A tyrosine set on a strand among isoleucines marks this site on the cadherin domain of human Cadherin-19, with a glutamate and a glycine in nearby loops. The binder is a nanobody. Nothing here is measured: all structures and binding effects are computational predictions.

The target sequence: GWVWNQFFVPEEMNTTSHHIGQLRSDLDNGNNSFQYKLLGAGAGSTFIIDERTGDIYAIQKLDREERSLYILRAQVIDIATGRAVEPESEFVIKVSDINDNEPKF

The starting nanobody: QVQLVESGGGLVQAGDSLRVSCAGSGFTLSDYLLGWFRQAPGKEREFVASIFGPNVTNYADSVRGRFTISRDNAESMMYLQMNSLKPEDTAVYYCAASSGLKANIYNEEGYEYWGQGTQVTVSS

Structure prediction before any mutation:
């Protein structure tokens, strides 16, 4: 099955890329037999997935007042068979205020 | 000023390998989204491969497993290693770069800077 949590990304990042997290199947042994795909509004533009590892990056500055939430879909395909390894899953990336992701006490 | 110059194109036989190169100047390659596109005669320019950040790569379905994108940040070079070439890979190959502000890895509109292209011809 899919292994992932809800993702958060800080707004107004000063870098060209920011690692958000990882989407992966628990069937993935790290042997590069799977291809991860990201679909939906913002896929390939605002958010890019490493097709081999499932790591997701934000590559644009984000403005929470412009858009605070992205609903995306994830696929994982067995390269050798062309078949889906997991059902397509919907997930959410939330744009947070600067430093909202820091731990609270 | 950002400049990109491709090299290494040529005429090869089906099944051969070829490496094309892209020299970048006027920017730090590691700070940019980098890509290869190609345009066959009578066709639209299409995505081939991209690389950014900590060597995050993506490929078009038609080239996955045969082509490898890489970069050398110290030499300001990007490469596309093309193995198991087919006649359908015949095209002008373009390198491209984007600062990430309006990036879209799959569409030519997401890239701000372009080289002049290098011709790759694969005969059967």
């Amino acid at each position: 099955g899919w292994v992932w949590n809800q993702f958060f990304v800080p707004e107004e990042m000063n870098t060209t890329s920011h690692h958000i997290g990882q989407l992966r199947s628990d069937l993935d042994n790290g042997n590069n037999s799977f291809q991860y795909k990201l679909l939906g509004a913002g896929a390939g533009s605002t958010f890019i997935i490493d097709e081999r590892t499932g790591d997701i990056y934000a590559i644009q500055k984000l403005d929470r007042e412009e858009r605070s939430l992205y609903i995306l879909r994830a696929q994982v395909i067995d390269i050798a068979t062309g078949r889906a390894v997991e059902p397509e899953s919907e997930f959410v990336i939330k744009v947070s205020d600067i430093n909202d992701n820091e731990p609270k006490f | 000023q950002v400049q990109l110059v491709e090299s290494g194109g040529g005429l090869v036989q089906a099944g051969d390998s070829l490496r094309v190169s892209c020299a970048g100047s006027g920017f730090t390659l590691s700070d940019y989204l980098l890509g290869w596109f190609r345009q066959a005669p009578g066709k639209e320019r299409e995505f081939v491969a991209s690389i950014f950040g900590p060597n995050v790569t993506n490929y078009a379905d038609s080239v996955r497993g045969r082509f490898t994108i890489s970069r050398d940040n110290a030499e300001s070079m990007m490469y596309l290693q093309m193995n198991s070439l087919k006649p359908e890979d015949t095209a002008v190959y373009y390198c491209a770069a984007s600062s990430g502000l309006k990036a879209n890895i799959y569409n030519e509109e997401g890239y701000e800077y372009w080289g002049q292209g290098t011709q790759v011809t694969v005969s059967s």

Residues are numbered sequentially along each chain, without an antibody numbering scheme. Each mutant is made from the baseline, the best design so far, and compared with it.

In the model, does changing the binder's alanine 103 to asparagine, asparagine 104 to threonine and leucine 101 to serine tighten or loosen the complex? It loosens the modelled complex. In the baseline's CDR3, Ala103 rests on target Ile59 and hydrogen-bonds through its backbone to target Gln60, which Leu101 only grazes, while Asn104 lies against target Ser45. The mutant has no reliable pose, and no replacement can be blamed individually.

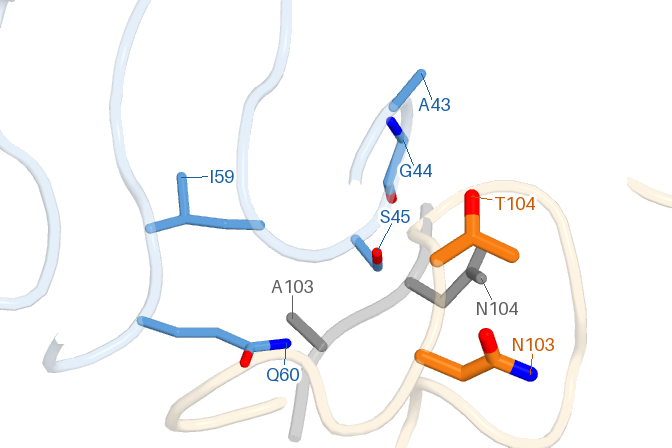
Alanine 103 to asparagine and asparagine 104 to threonine, laid onto the baseline pose near target Gly44, Ser45, Ile59 and Gln60, with old side chains gray, new ones orange and target residues blue. The close-ups each come from a single predicted structure, whose polar contacts are dashed; the discussion ignores those that don't recur across predictions.

Tyrosine 106 to isoleucine: keep or toss? Toss; predicted binding worsens. This CDR3 tyrosine lies against target Gly44, and without it the model cannot place the binder confidently. Glycine leaves the backbone exposed, and a flat ring probably covers that surface better than a branched side chain.

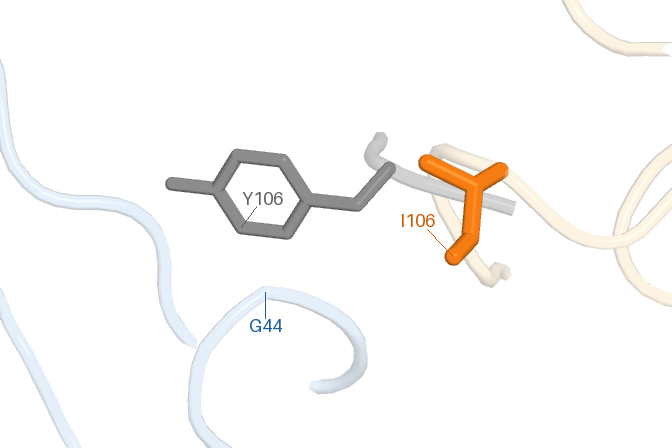
Tyrosine 106 to isoleucine, beside target Gly44.

What verdict would you give valine 56 to isoleucine, tyrosine 59 to leucine and asparagine 104 to arginine together? Strongly unfavourable; predicted binding falls a long way. In CDR2, Val56 sits against target Asp50 and Tyr57, and the backbone of Tyr59 bonds to target Glu51. CDR3's Asn104 touches target Ser45. With all these changed, no dependable pose emerges to show which matters.

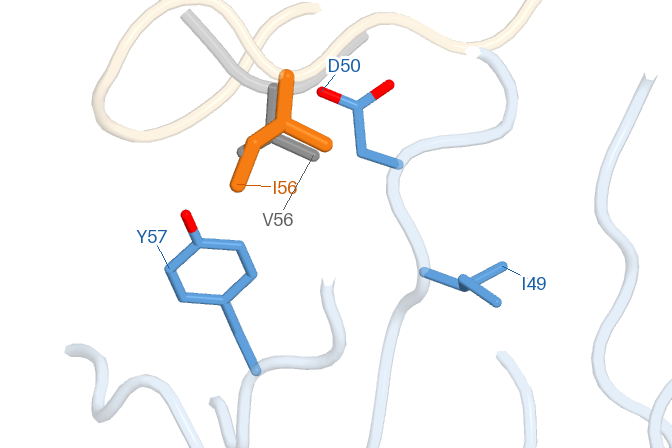
Valine 56 to isoleucine, near target Ile49, Asp50 and Tyr57.

How would binding shift if the binder took on phenylalanine 52 to leucine? It is predicted to weaken. The CDR2 ring spans target Ser17, Ile48, Tyr57 and Ile59, a largely hydrophobic patch. Leucine is also hydrophobic but probably too small to cover it, and the mutant's placement is uncertain.

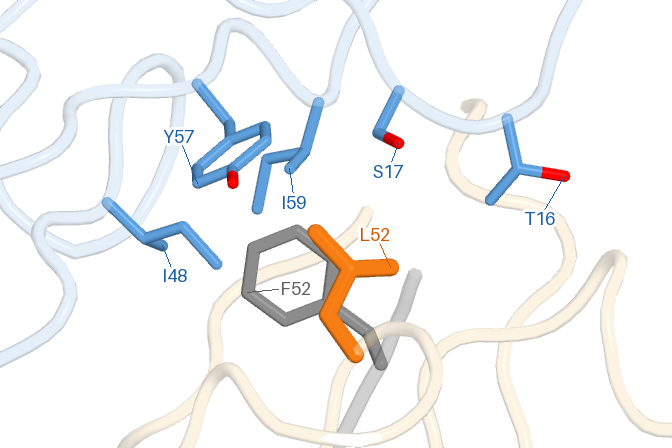
Phenylalanine 52 to leucine, among target Thr16, Ser17, Ile48, Tyr57 and Ile59.

Would glycine 53 to lysine be preferred over the baseline? No; predicted binding is about the same. In CDR2, glycine only brushes target Ser17, whereas lysine lies against and hydrogen-bonds to target Thr16 and Ser17. Binder Phe52 picks up target Thr16 but loses target Tyr57, and binder Ala103 leaves target Ile59. The gains and losses seem to cancel, and the baseline stays.

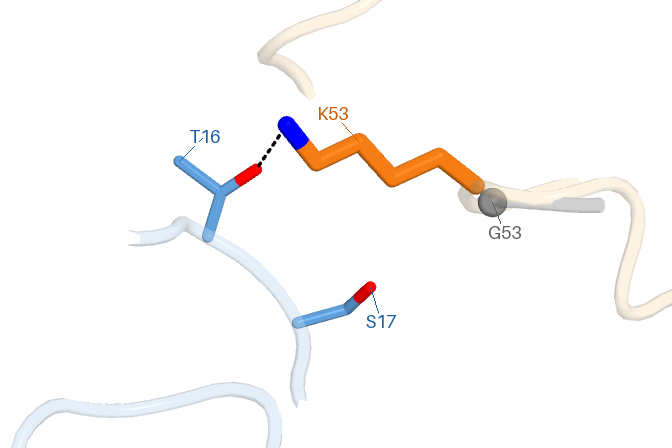
Glycine 53 to lysine, beside target Thr16 and Ser17.

After changing leucine 33 to alanine, does binding go down, go up or stay level? It goes down in the prediction, and the pose becomes unreliable. This CDR1 leucine has no steady contact with the target, so contacts do not explain the loss. It may support neighbouring binder side chains.

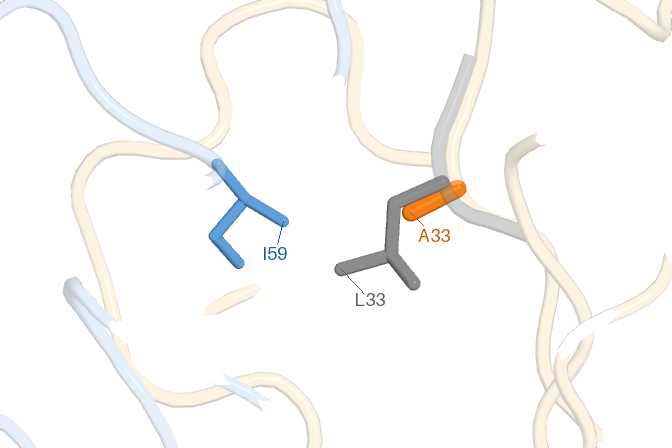
Leucine 33 to alanine, with target Ile59.

Does asparagine 58 to arginine tighten or loosen the modelled complex? It loosens it. The short amide of Asn58, in CDR2, hydrogen-bonds to the backbone of target Ile49. Arginine can donate hydrogen bonds too, but is probably too long for that spacing, and the model finds no convincing pose.

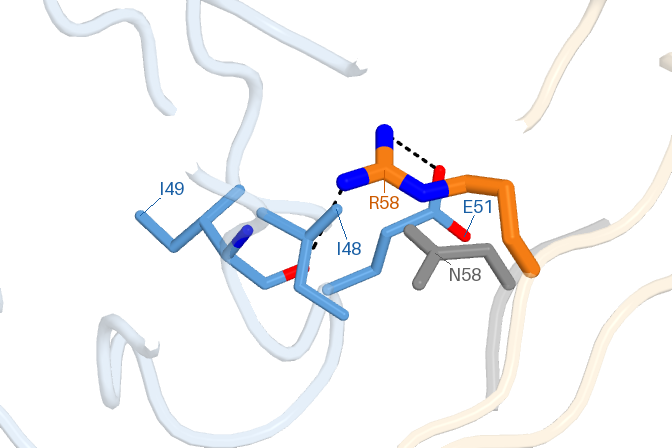
Asparagine 58 to arginine, near target Ile48, Ile49 and Glu51.

Keep or toss tyrosine 59 to aspartate? Toss; computed binding worsens, with no trustworthy pose. The backbone of binder Tyr59 bonds to target Glu51. Aspartate would bring a negative charge close to that glutamate, so repulsion is a plausible cause.

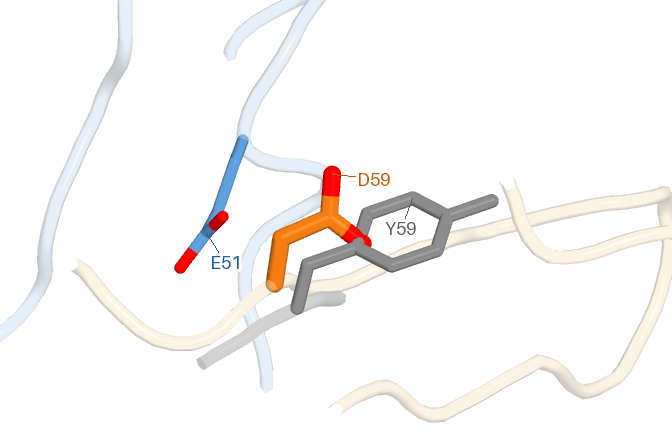
Tyrosine 59 to aspartate, beside target Glu51.

What is the verdict on glycine 100 to proline? Favourable; predicted binding goes up, and this mutant becomes the baseline. Glycine only skims target Ile59 and Gln60, and proline only skims Gln60, but the surrounding CDR3 rearranges its contacts. Binder Leu101 gains target Ser45 and a backbone bond to target Gln60, binder Ala103 lets go of target Ile59 and Gln60, and binder Asn104 moves from target Ser45 to Gly44. Proline restricts the backbone, so it may hold the loop in a useful shape.

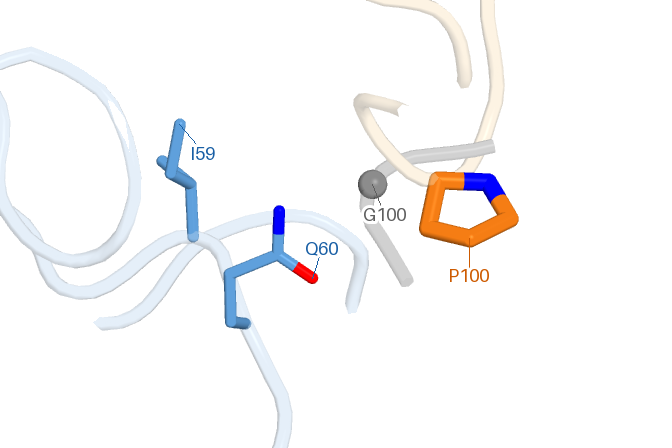
Glycine 100 to proline, near target Ile59 and Gln60.

With Pro100 in place, how would phenylalanine 52 to leucine shift binding? It is again predicted to weaken. This time there is a pose to inspect: leucine keeps target Ser17 but loses target Ile48, Tyr57 and Ile59, and binder Pro54 also comes off target Tyr57. This supports the idea that the patch needs the ring's breadth.

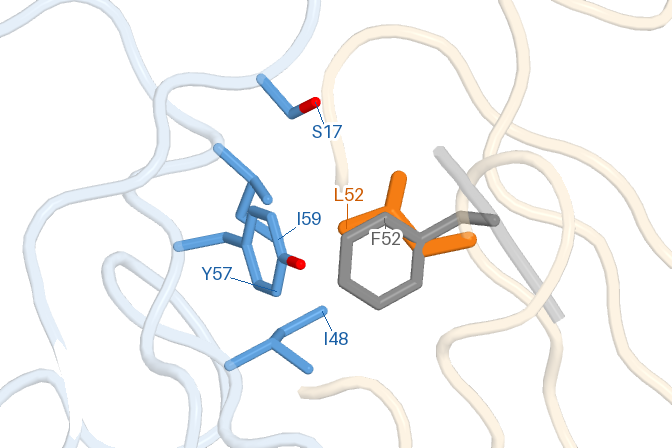
Phenylalanine 52 to leucine, with target Ser17, Ile48, Tyr57 and Ile59.

Would a mutant with leucine 33 to phenylalanine, phenylalanine 52 to tyrosine and proline 54 to asparagine be preferred? No, the baseline is predicted to bind far better, and the mutant cannot be placed reliably. Binder Leu33 now grazes target Ile48 and Ile59, Phe52 covers them, and Pro54 rests on target Tyr57. Extra bulk and polar groups could disturb this snug region, though the replacements cannot be judged separately.

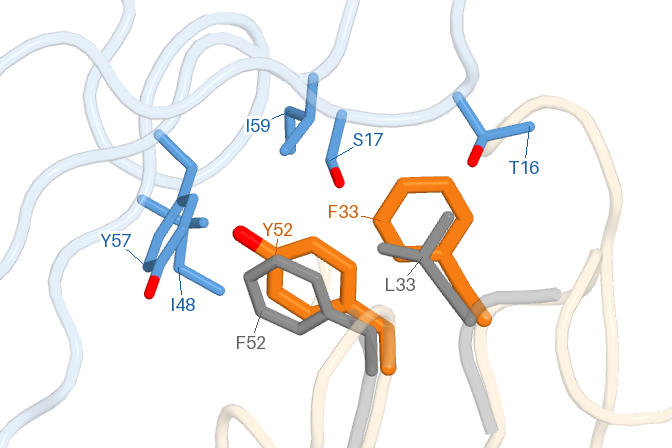
Phenylalanine 52 to tyrosine and leucine 33 to phenylalanine, near target Ser17, Ile48, Tyr57 and Ile59.

Which way does binding go after phenylalanine 52 to tyrosine, leucine 101 to phenylalanine and isoleucine 105 to phenylalanine? Sharply down, in the prediction. Binder Leu101 lies on target Ser45 and Ile59. Binder Ile105 pairs backbones with target Gly44 and shares target Ile48 with Phe52. Enlarging them all may overcrowd the interface, but no firm pose is available to check. Tyrosine at 52 has appeared only alongside other replacements, so its own effect is unknown.

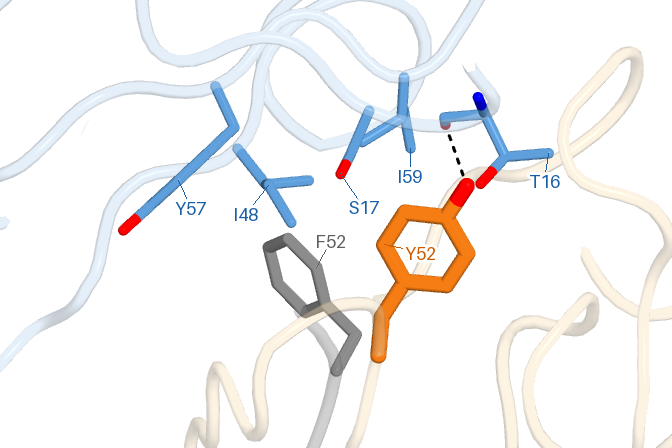
Phenylalanine 52 to tyrosine, among target Thr16, Ser17, Ile48, Tyr57 and Ile59.

Do glycine 53 to leucine, proline 54 to arginine and asparagine 104 to arginine tighten or loosen the complex? They loosen the modelled complex greatly, leaving its geometry uncertain. In the baseline, Gly53 brushes target Ser17, Pro54 meets target Tyr57 and Asn104 meets target Gly44. Trading a rigid ring against tyrosine for a flexible, charged chain could be costly, but this mutant does not isolate that change.

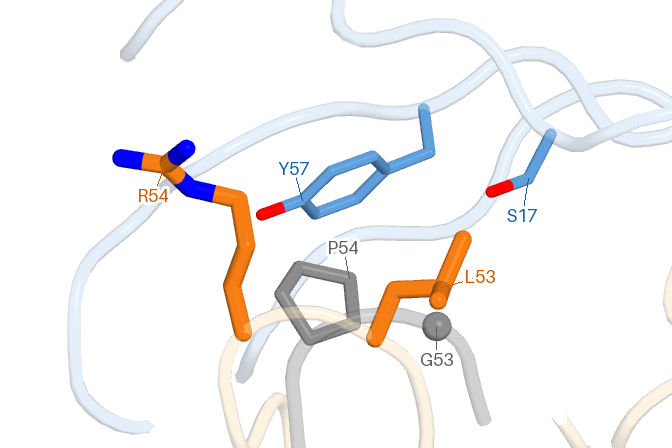
Proline 54 to arginine and glycine 53 to leucine, near target Ser17 and Tyr57.

Tyrosine 59 to serine: keep or toss? Keep; predicted binding improves greatly, giving a new baseline. The tyrosine by now hardly reaches target Glu51. Serine bonds to Glu51 through its hydroxyl, and to both Glu51 and target Gln35 through its backbone. Binder Thr57 gains backbone and side-chain bonds to Glu51, and framework Asp61 forms a salt bridge with target Lys37, although framework Arg64 loses its bridge to Glu51. A small, neutral donor seems to let CDR2 settle against the glutamate, as neither bulky tyrosine nor charged aspartate does.

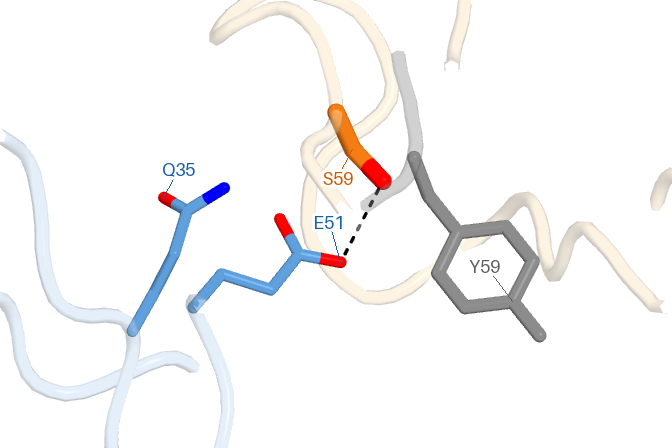
Tyrosine 59 to serine, with target Gln35 and Glu51.

What verdict does asparagine 104 to arginine earn by itself? Neutral; predicted binding is essentially flat, and the baseline stays. Asparagine lies against target Gly44 and Ser45, which arginine merely brushes. Binder Pro100 gains target Thr16 as binder Leu101 loses target Ser45. Position 104 looks tolerant, which suggests that the other replacements drove the earlier losses involving Arg104, although the baseline has since changed.

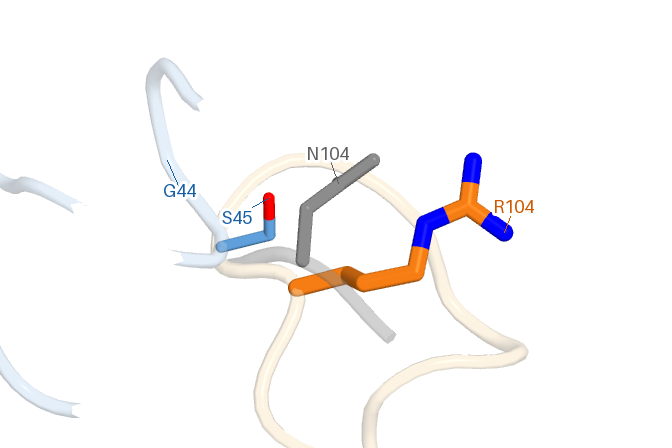
Asparagine 104 to arginine, beside target Gly44 and Ser45.

How would binding shift with glycine 53 to leucine, serine 98 to threonine and leucine 101 to arginine? It is predicted to strengthen, and all three enter the baseline. The new side chains touch little: Leu53 grazes target Ser17, Thr98 in CDR3 has no steady contact, and Arg101 gives up leucine's contact with target Ser45 to skim target Ile59 and Gln60. However, binder Pro100 now rests on target Ile59, and the backbones of Pro100 and Ala103 bond to target Gln60, while binder Asn104 leaves target Gly44. The benefit may come from reseating CDR3, and no single replacement can take the credit.

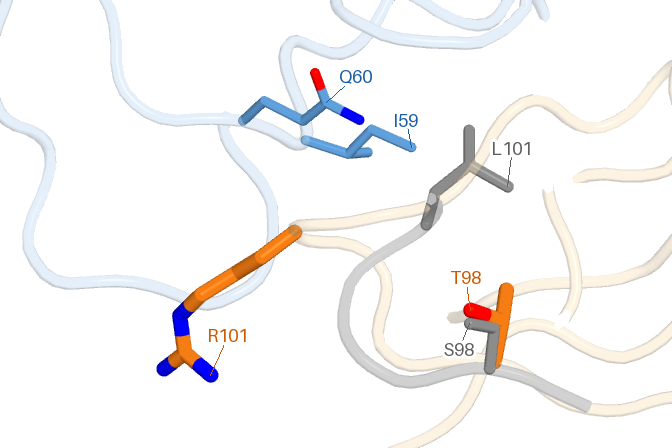
Leucine 101 to arginine and serine 98 to threonine near target Ile59 and Gln60, with the old binder laid onto the new pose.

Would serine 59 to asparagine, proline 100 to glutamine and isoleucine 105 to asparagine be preferred over the baseline? No, the baseline binds far better in the model. Binder Asn59 preserves serine's bonds to target Gln35 and Glu51. Gln100, though, loses proline's hold on target Ile59 and Gln60, and binder Ala103 loses Gln60 too. Asn105 keeps its backbone pairing with target Gly44 and adds a side-chain bond there, but abandons target Ile48. The damage probably lies in CDR3, where polar side chains give up hydrophobic contacts.

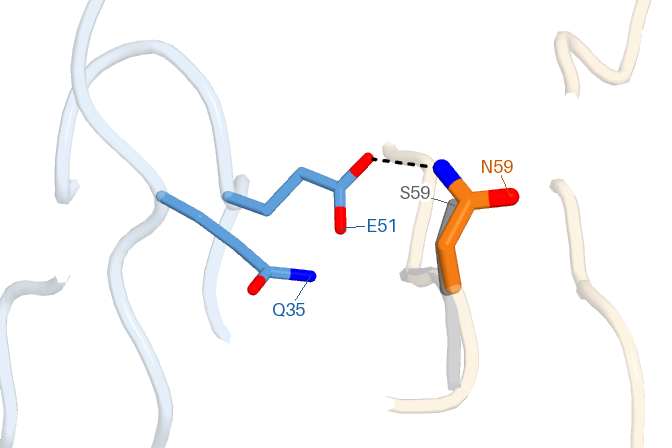
Serine 59 to asparagine, with target Gln35 and Glu51.

After serine 59 to tyrosine, arginine 101 to leucine and asparagine 107 to aspartate, does binding rise, fall or hold? It falls steeply in the prediction. The restored tyrosine loses serine's bonds to target Gln35 and Glu51, binder Thr57 loses Glu51, and binder Val56 leaves target Ile48. Binder Arg64 recovers its bridge to Glu51, and binder Phe52 and Pro100 gain target Ser17 and Thr16 respectively, without making up the loss. In CDR3, position 101 only grazes the target and 107 has no steady contact, before or after. Given serine's earlier effect alone, its removal is the likeliest cause.

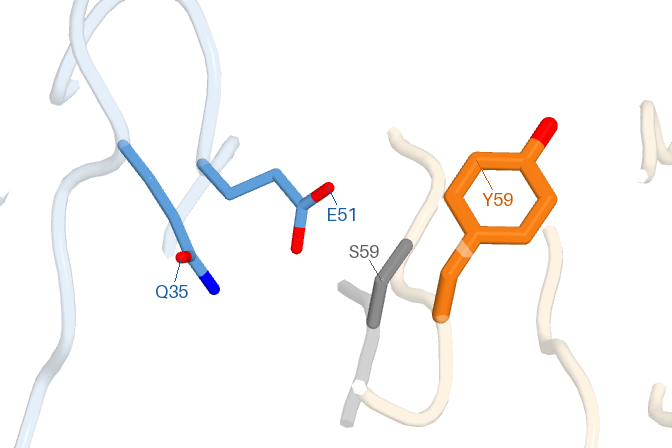
Serine 59 to tyrosine, with target Gln35 and Glu51.

Does threonine 57 to histidine tighten or loosen the complex? Neither; modelled binding is about unchanged, and threonine stays. Histidine keeps this CDR2 position's backbone pairing with target Glu51, and exchanges the side-chain bond for contact with target Arg52. The backbone of binder Asn55 gains a bond to target Arg52, and the hydroxyl of binder Ser59 gains one to target Gln35. The side chain at 57 appears to have some freedom while the backbone pairing holds.

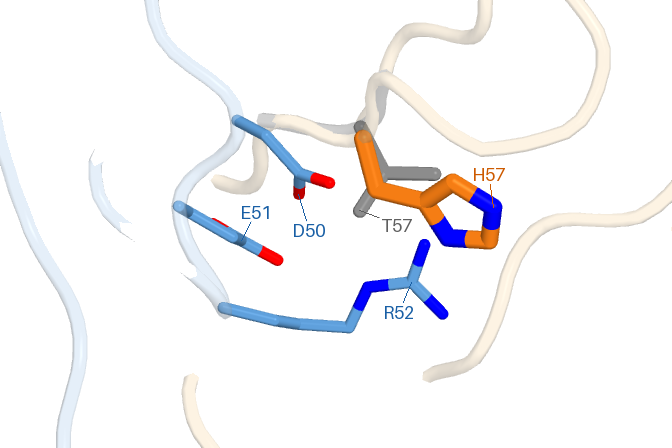
Threonine 57 to histidine, near target Asp50, Glu51 and Arg52.

The best design overall carries glycine 53 to leucine, tyrosine 59 to serine, serine 98 to threonine, glycine 100 to proline and leucine 101 to arginine. It is predicted to bind far better than the starting nanobody, with a confidently modelled interface.

Its sequence: QVQLVESGGGLVQAGDSLRVSCAGSGFTLSDYLLGWFRQAPGKEREFVASIFLPNVTNSADSVRGRFTISRDNAESMMYLQMNSLKPEDTAVYYCAATSPRKANIYNEEGYEYWGQGTQVTVSS

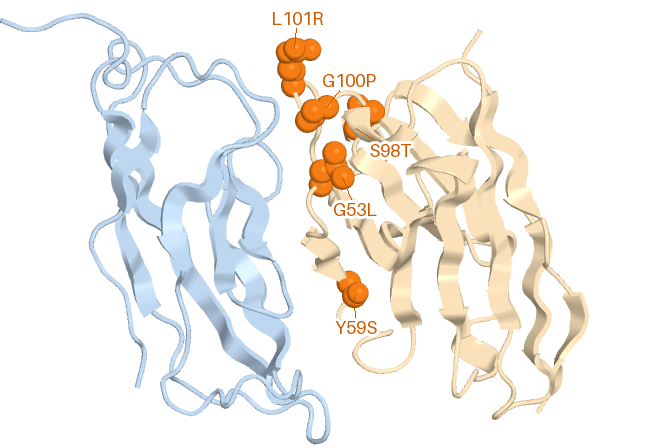
The final complex, with the target pale blue, the binder pale orange and side chains that differ from the start as orange spheres.

The predictions favor a binder that covers target Ile48, Tyr57 and Ile59 with nonpolar side chains: a broad phenylalanine at 52, accompanied by Pro54, Val56 and Ile105. Beside that patch, they favor close hydrogen bonding from CDR2, with a short amide at 58 for the backbone of target Ile49, the backbone of 57 paired with target Glu51, and a small, neutral donor such as serine at 59. Framework Asp61 adds a salt bridge to target Lys37. In CDR3, they favor proline at 100, backbone bonds to target Gln60 and Gly44, and a flat ring at 106 over that glycine.

Binder positions 53, 57 and 104 tolerate the single replacements tried there. The predictions argue against shrinking Leu33 or Phe52, putting arginine at 58, placing an acid or a bulky ring at 59, replacing the ring at 106 with isoleucine and, less certainly, making 100 and 105 polar.